Biochemist: What surface does this nanobody cover on its target, an AlpA family transcriptional regulator from the Rhizobium/Agrobacterium group?

The target sequence is MHKFDNPNALLTLEEVAEYVGCARSTVYRLVAEGELPRFFKIGKINFMRVATLRTFIEKREQSALAA

The starting nanobody is QVQLQESGGGLVQAGGSLTLSCAVSGLTSRIFIIGWFRQAPGKEREFVAAINWIFGTTYYTDSVKGRFTISRDNAKNTVFLQMNSLKPEDTAVYYCAATTRFRFTGGTYRIVFDYWGQGTQVTVSS

The predicted pose of the binder on its target:
């Protein structure tokens, strides 16, 4: 089963950056600007749930393609 | 380098069906959205349908909803457009297109299709 098929799977900062196609610093900036969902921490490591990223991206894709 | 190759176009009577295919080759780990556009003679290219490569979410323009279905075969890096209940106004060159990056500009999420196939002609006769 691919990780992105599990809505409860956790994505690291690196995995989000790879998905978006940008550097880690760009991911942080996009989160600060509200262009990506917030991370949460377990210990010192930032995570984002697959479901959170999916919902955020789908909303933006719907808007961009509907224009 | 991502390469897209369409196939499946042809001549069909109104009310008929066709299935278009788009074979994806090259570096595919970074495709975010792949979809179909069409251009009729004398008209601008218009969006038809798209699928999010990772999440599988589908999007359609209003004029094809309920008649066209976009899907992908994960095993073969192929995207399909099943076109049913075809009308003469669906006549166009159909292009497969893909984006490998998301672009953000001042709080605005933008989809820019970077890669395009050569097109396949669909002709629907009355």
């Amino acid at each position: 089963m691919h990780k992105f098929d599990n809505p409860n799977a956790l994505l690291t900062l690196e995995e989000v950056a790879e998905y978006v196609g940008c550097a880690r610093s760009t991911v942080y900036r996009l989160v600060a600007e509200g262009e990506l969902p917030r991370f949460f921490k377990i210990g010192k490591i930032n995570f984002m749930r697959v479901a959170t990223l999916r919902t955020f991206i789908e909303k933006r894709e719907q808007s961009a393609l509907a224009a | 380098q991502v390469q897209l190759q369409e196939s499946g176009g042809g001549l069909v009577q109104a009310g008929g069906s066709l299935t278009l295919s788009c074979a994806v080759s090259g570096l595919t780990s970074r495709i975010f959205i792949i979809g179909w556009f069409r251009q009729a003679p004398g008209k601008e290219r218009e969006f038809v349908a798209a699928i999010n490569w990772i999440f599988g979410t589908t999007y359609y323009t209003d004029s094809v909803k309920g008649r066209f279905t976009i899907s992908r075969d994960n095993a073969k890096n192929t995207v399909f457009l099943q076109m049913n209940s075809l009308k003469p106004e669906d006549t166009a060159v159909y292009y497969c297109a893909a984006t490998t990056r998301f672009r953000f500009t001042g709080g605005t999420y933008r989809i820019v299709f970077d890669y395009w196939g050569q097109g396949t002609q669909v002709t629907v006769s009355s």

Structural biologist: A mostly helical one, taking in the target's Arg54 to Leu65 stretch along with Phe4, Tyr19, Val20, Leu30 and the loop residue Glu35. Numbering is sequential along each chain, with no antibody scheme. All the structures, and every gain, loss or tie, are computed rather than measured.

Biochemist: How does R30N/F32Y/G107T/Y109D in the binder alter the interaction?

Structural biologist: Arg30 grazes target Glu18 and Gly21, Phe32 rests on Tyr19 and Val20, Gly107's backbone hydrogen-bonds to Glu35, and Tyr109 lies against Arg60, Glu61 and Ala64. The predicted interaction is diminished. No reliable pose emerges, though an aspartate near target Glu61 might be repelled.

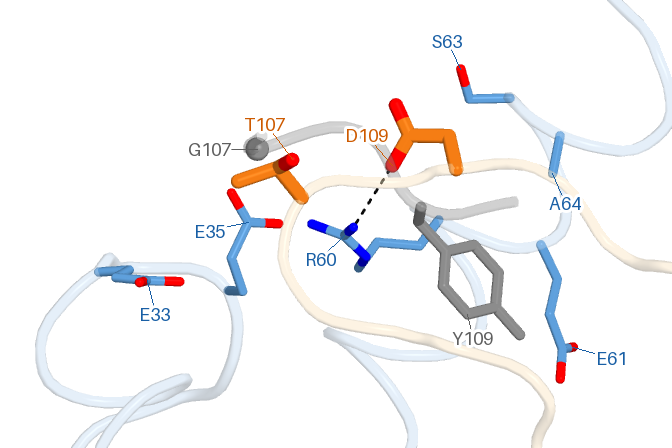
Y109D and G107T near target Glu35, Arg60 and Glu61, with old side chains gray, new ones orange and target residues blue. Throughout, dashed lines are the polar contacts of just the one model drawn; the text goes by what most predictions agree on, which may be fewer bonds.

Biochemist: How would I33K/I54W/Y59S/F104K change things?

Structural biologist: Ile33 touches target Glu61, Ile54 meets Phe4 and Tyr19, Tyr59 hydrogen-bonds to Glu61, and Phe104 covers Leu30 and Glu35. It would greatly weaken predicted binding. The binder cannot be placed with confidence, and no single change can be blamed.

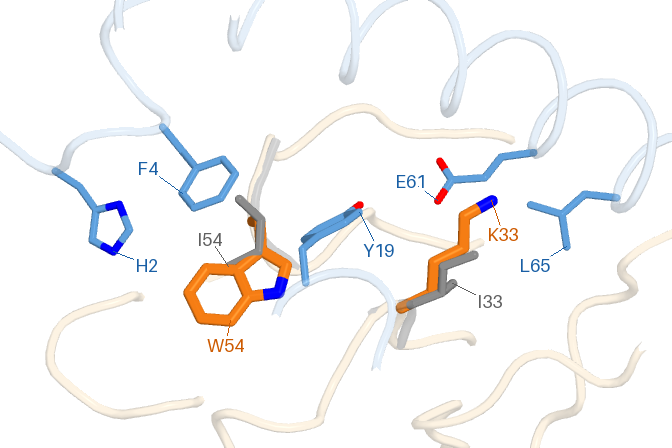
I54W and I33K, overlaid on the earlier pose, near target Phe4, Tyr19 and Glu61.

Biochemist: Is F104G/Y109I neutral for binding?

Structural biologist: These CDR3 rings meet target Leu30 and Glu35, and Arg60, Glu61 and Ala64, respectively. Yes, it is predicted to be about neutral, so the starting design stays. Gly104 only brushes Glu35, while Ile109 keeps Arg60 and Ala64. Binder Phe102 now reaches target Leu30, perhaps compensating.

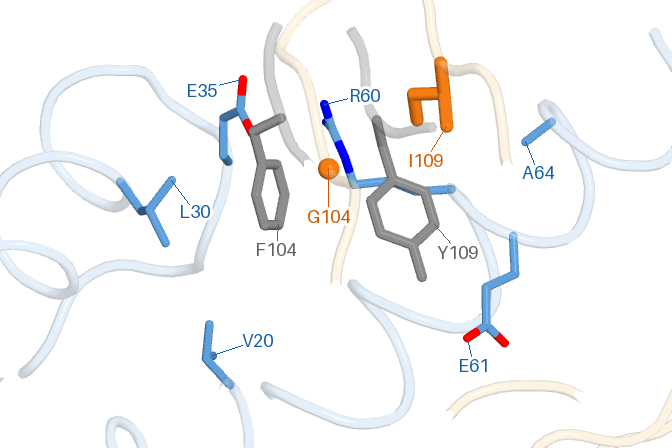
Y109I and F104G near target Leu30, Glu35, Arg60 and Ala64.

Biochemist: What does R30Q/I33L/F55L/Y109K do to the interaction?

Structural biologist: Phe55, in CDR2, nestles among target Phe4, Tyr19, Leu53 and Arg54, its backbone hydrogen-bonding to Arg54. Binder Arg30 is peripheral, while Ile33 and Tyr109 touch target Glu61. The modelled interaction is sharply diminished, without a dependable pose. Losing two aromatic rings may contribute.

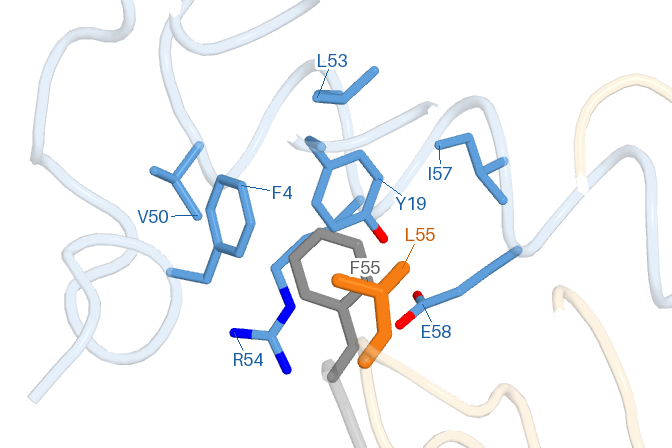
F55L near target Phe4, Tyr19, Leu53 and Arg54.

Biochemist: How would F32L/F102Y affect binding?

Structural biologist: Phe32 in CDR1 touches target Tyr19 and Val20; Phe102 in CDR3 touches only Val20. It would strengthen predicted binding, and this becomes the current lead. Tyr102 hydrogen-bonds to target Tyr19 and Glu61 and lies against both, plus Val20 and Ile57. Leu32 keeps Tyr19, binder Phe104 gains Val20, and Gly107 loses its Glu35 bond. The bridging hydroxyl plausibly helps, although this step doesn't separate the two changes.

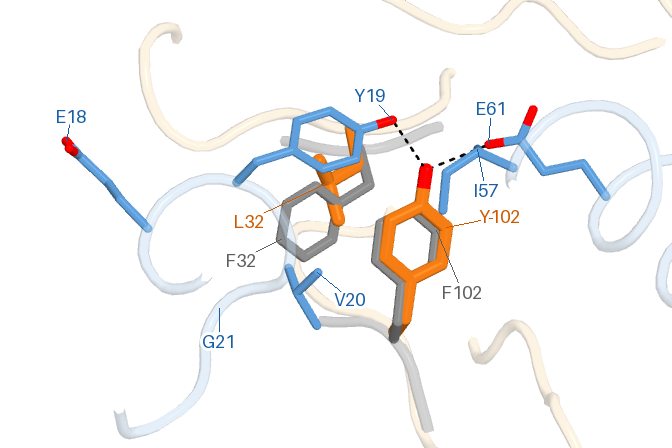
F102Y and F32L near target Tyr19, Val20, Ile57 and Glu61.

Biochemist: Is Y102R/F104L/Y109F/I111N a neutral change?

Structural biologist: All sit in CDR3: Tyr102 makes that bridge, Phe104 covers target Val20, Leu30 and Glu35, and Tyr109 and Ile111 line the helix around Glu61 and Ala64. No, it is predicted to be highly detrimental. With no trustworthy pose, I can only suspect the lost bridge and reduced hydrophobic surface.

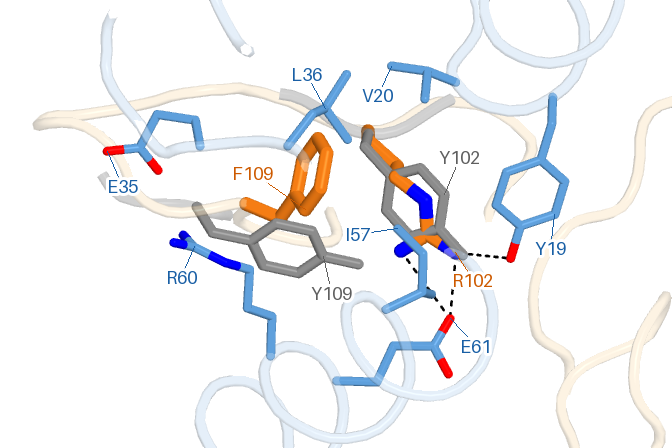
Y102R and Y109F near target Tyr19, Arg60 and Glu61.

Biochemist: How does F55Q/Y59K alter the interaction?

Structural biologist: Phe55 sits against target Phe4, Tyr19 and Arg54; Tyr59 bonds to Glu61 and contacts Gln62 and Leu65. The computed interaction is greatly diminished. The pose is uncertain, but flexible polar chains may be poor substitutes for these CDR2 rings.

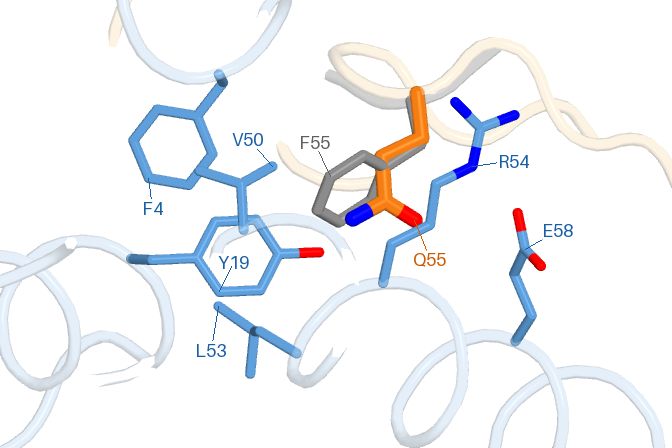
F55Q, overlaid on the earlier pose, near target Phe4, Tyr19 and Arg54.

Biochemist: What would Y59R/F104M do?

Structural biologist: Tyr59 lies along target Glu61, Gln62 and Leu65, and Phe104 against Val20, Leu30 and Glu35. It would markedly weaken modelled binding. No convincing pose results, and this step alone cannot say which change is responsible.

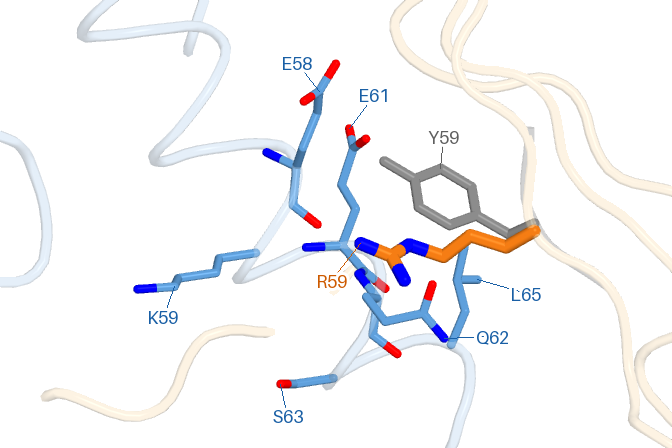
Y59R, overlaid on the earlier pose, near target Glu61, Gln62 and Leu65.

Biochemist: Is Y109F alone neutral?

Structural biologist: Tyr109 leans on target Arg60, Glu61 and Ala64. No, it is predicted to be beneficial, and it joins the current lead. Phe109 touches the same three residues, so the contacts don't explain the gain. Possibly the hydroxyl was shielded from water without gaining a partner.

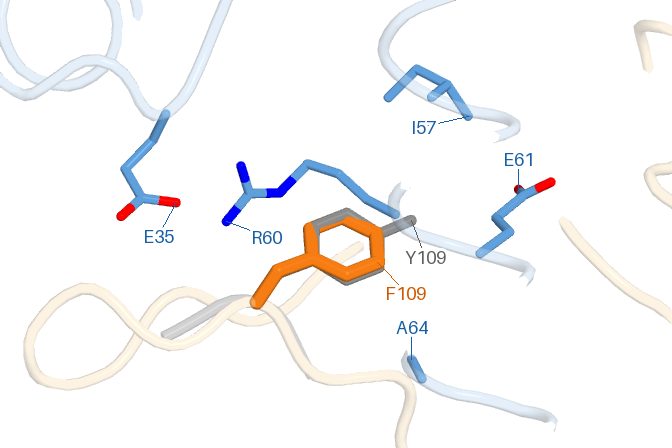
Y109F near target Arg60, Glu61 and Ala64.

Biochemist: How does Y59R by itself alter the interaction?

Structural biologist: Tyr59 hydrogen-bonds to target Glu61 and covers Gln62 and Leu65. The predicted interaction is severely diminished. Arg59 keeps those neighbours but bonds to the backbone of Glu58 instead. Binder Phe55 and Thr57 lose their hydrogen bonds to target Arg54 and Glu58, and Phe109 loses Glu61. Despite the nearby acids, a positive charge apparently cannot replace tyrosine's fit.

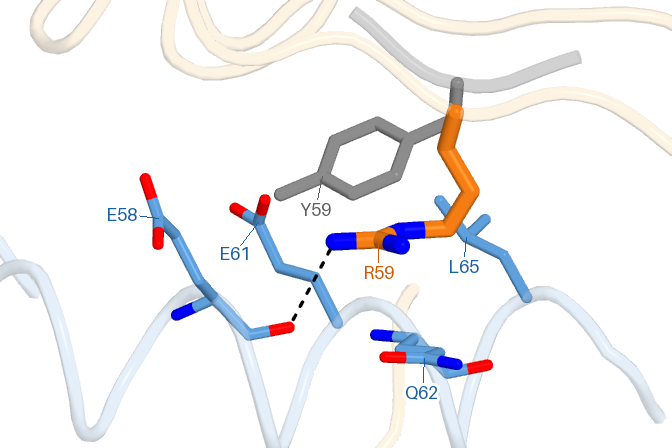
Y59R near target Glu58, Glu61, Gln62 and Leu65.

Biochemist: How would I54T change it?

Structural biologist: Ile54, in CDR2, contacts target Phe4 and Tyr19. It likely wouldn't change binding, by the predictions, and the current lead stands. Thr54 keeps both contacts, suggesting that a smaller branched side chain suffices.

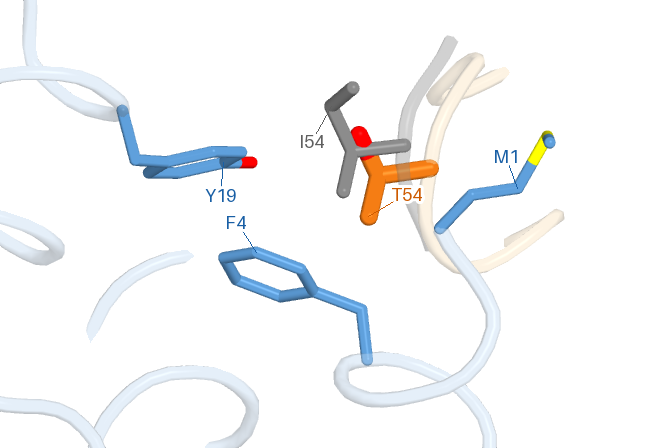
I54T near target Met1, Phe4 and Tyr19.

Biochemist: Is F55Q neutral on its own?

Structural biologist: Phe55 is surrounded by target Phe4, Tyr19, Leu53 and Arg54. No, it is computed to be strongly detrimental. There is no reliable pose to inspect, but this largely hydrophobic patch probably suits a ring much better than a polar amide.

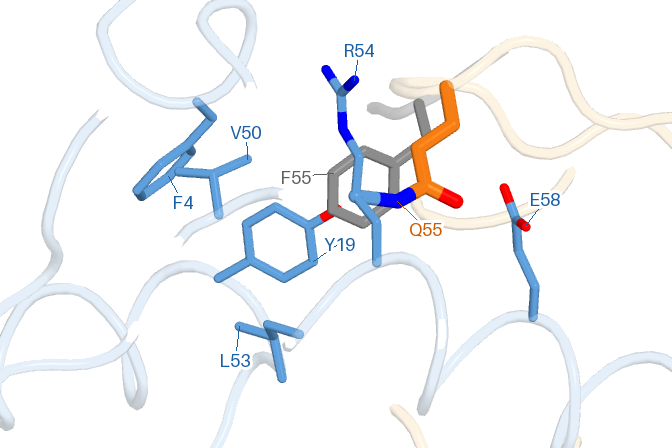
F55Q near target Phe4, Tyr19, Leu53 and Arg54.

Biochemist: What does L32D do to the interaction?

Structural biologist: Leu32 rests on target Tyr19. The modelled interaction is diminished. Asp32 hardly reaches that ring, and binder Tyr102 loses target Val20. A short, charged side chain seems ill suited to this nonpolar spot.

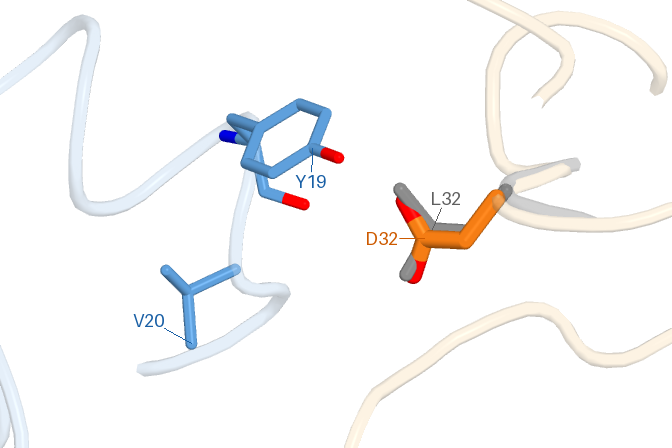
L32D near target Tyr19 and Val20.

Biochemist: How would L32Y/R101K/Y102F/G107Q affect binding?

Structural biologist: Leu32 touches target Tyr19, and Tyr102 links Tyr19 with Glu61. Arg101 skims target Val20 and Gly21, as Gly107 does Glu35. It would greatly weaken predicted binding. Phe102 keeps Tyr19, Val20 and Ile57 but forfeits both hydrogen bonds, while Tyr32 leaves Tyr19 to bond with Glu61. Lys101 has no steady contact, and Gln107 stays marginal. Binder Asn52 loses a bond to Tyr19, and Phe104 loses Val20. The missing bridge is a plausible cause, though not an isolated one.

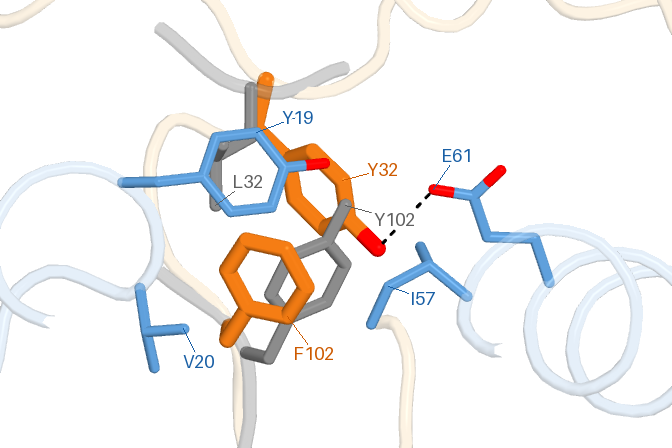
Y102F and L32Y near target Tyr19, Val20, Ile57 and Glu61.

Biochemist: Is I54T/D114G neutral?

Structural biologist: Ile54 meets target Phe4 and Tyr19; Asp114, in CDR3, has no consistent target contact. Yes, it is expected to be roughly neutral, and it isn't kept. Thr54 holds both partners and Gly114 has none. Binder Arg30 gains target Tyr19, without evident benefit.

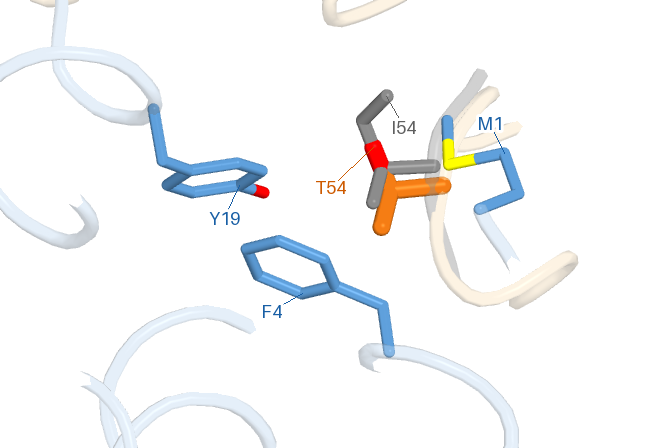
I54T beside target Met1, Phe4 and Tyr19.

Biochemist: How does F109M alter the interaction?

Structural biologist: Phe109 lies against target Arg60, Glu61 and Ala64. The predicted interaction is essentially unaltered, so phenylalanine stays. Met109 retains Arg60 and Glu61, suggesting that nonpolar bulk matters more here than aromaticity.

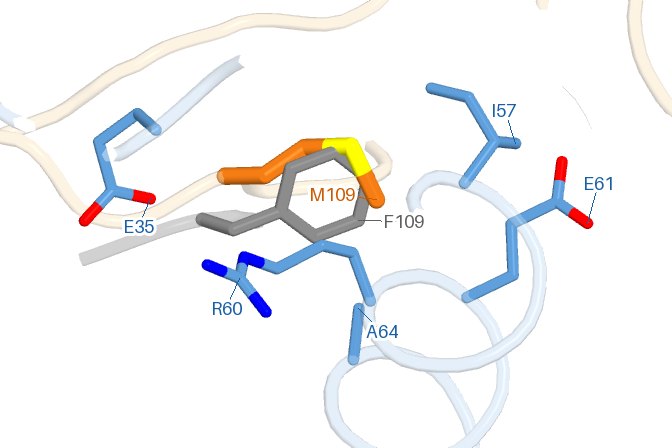
F109M near target Arg60, Glu61 and Ala64.

Biochemist: What would F55Q/Y102L do?

Structural biologist: Phe55 occupies the patch around target Phe4 and Arg54, and Tyr102 bonds to Tyr19 and Glu61. It would weaken computed binding drastically, leaving no credible pose. F55Q alone is already very costly, so leucine's own effect is unclear.

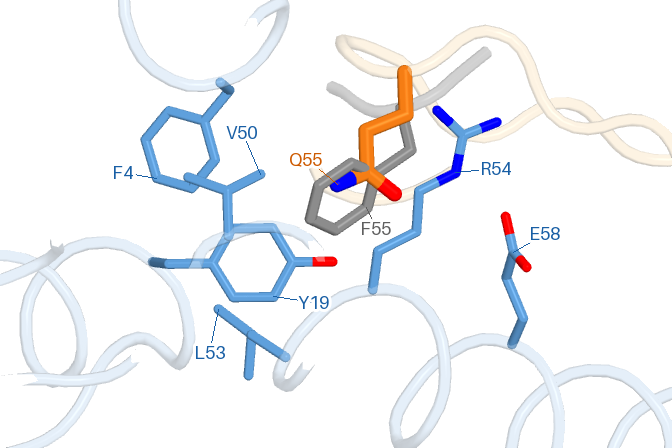
F55Q, overlaid on the earlier pose, near target Phe4, Tyr19 and Arg54.

Biochemist: Is I33V/I54T/T99A/F104M neutral?

Structural biologist: Ile33 touches target Glu61, Ile54 meets Phe4 and Tyr19, and Phe104 covers Val20, Leu30 and Glu35; Thr99, in CDR3, has no steady target partner. No, it is predicted to be beneficial, and it becomes the current lead. Met104 keeps Leu30 and Glu35 and trades Val20 for Leu36. Val33 only grazes Glu61, Thr54 retains both partners, and Ala99 has none. Binder Phe109 swaps target Ala64 for Ile57, while Phe55 and Tyr102 no longer press against Tyr19. Flexible methionine may suit the target loop, but the credit belongs to the set.

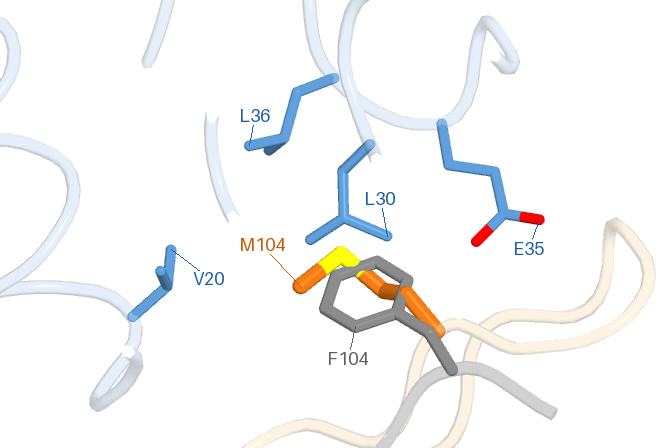
F104M near target Val20, Leu30, Glu35 and Leu36.

Biochemist: Which design is best overall?

Structural biologist: That one, carrying F32L/I33V/I54T/T99A/F102Y/F104M/Y109F. It is predicted to be far better than the start, with a confidently modelled interface.

Its sequence is QVQLQESGGGLVQAGGSLTLSCAVSGLTSRILVIGWFRQAPGKEREFVAAINWTFGTTYYTDSVKGRFTISRDNAKNTVFLQMNSLKPEDTAVYYCAAATRYRMTGGTFRIVFDYWGQGTQVTVSS

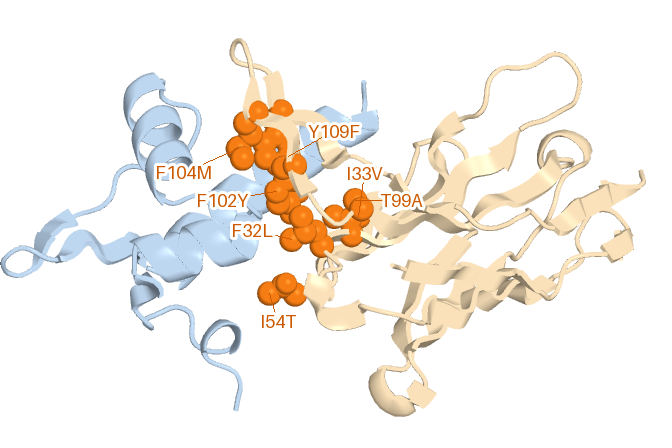
The whole final complex, target pale blue and binder pale orange, with side chains that differ from the start as orange spheres.

Biochemist: So what does this target want from a binder?

Structural biologist: The predictions favor uncharged hydrogen-bond donors around target Glu61, supplied by binder Asn52, Tyr59 and Tyr102, with Tyr102 also bonding to target Tyr19 and Thr57 to Glu58. Around these they favor nonpolar side chains: Phe55 on target Phe4 and Arg54, Leu32 on Tyr19, phenylalanine or methionine at 109 along Arg60, and binder Phe47, Ile111 and Phe113 around target Leu65. Binder position 54 accepts isoleucine or threonine, and the best design has methionine at 104.

They argue against arginine at 59, glutamine at 55 and aspartate at 32, each costly alone. Replacing Tyr102 or putting a charge at 109 also looks unfavorable, though that evidence comes only from combined changes.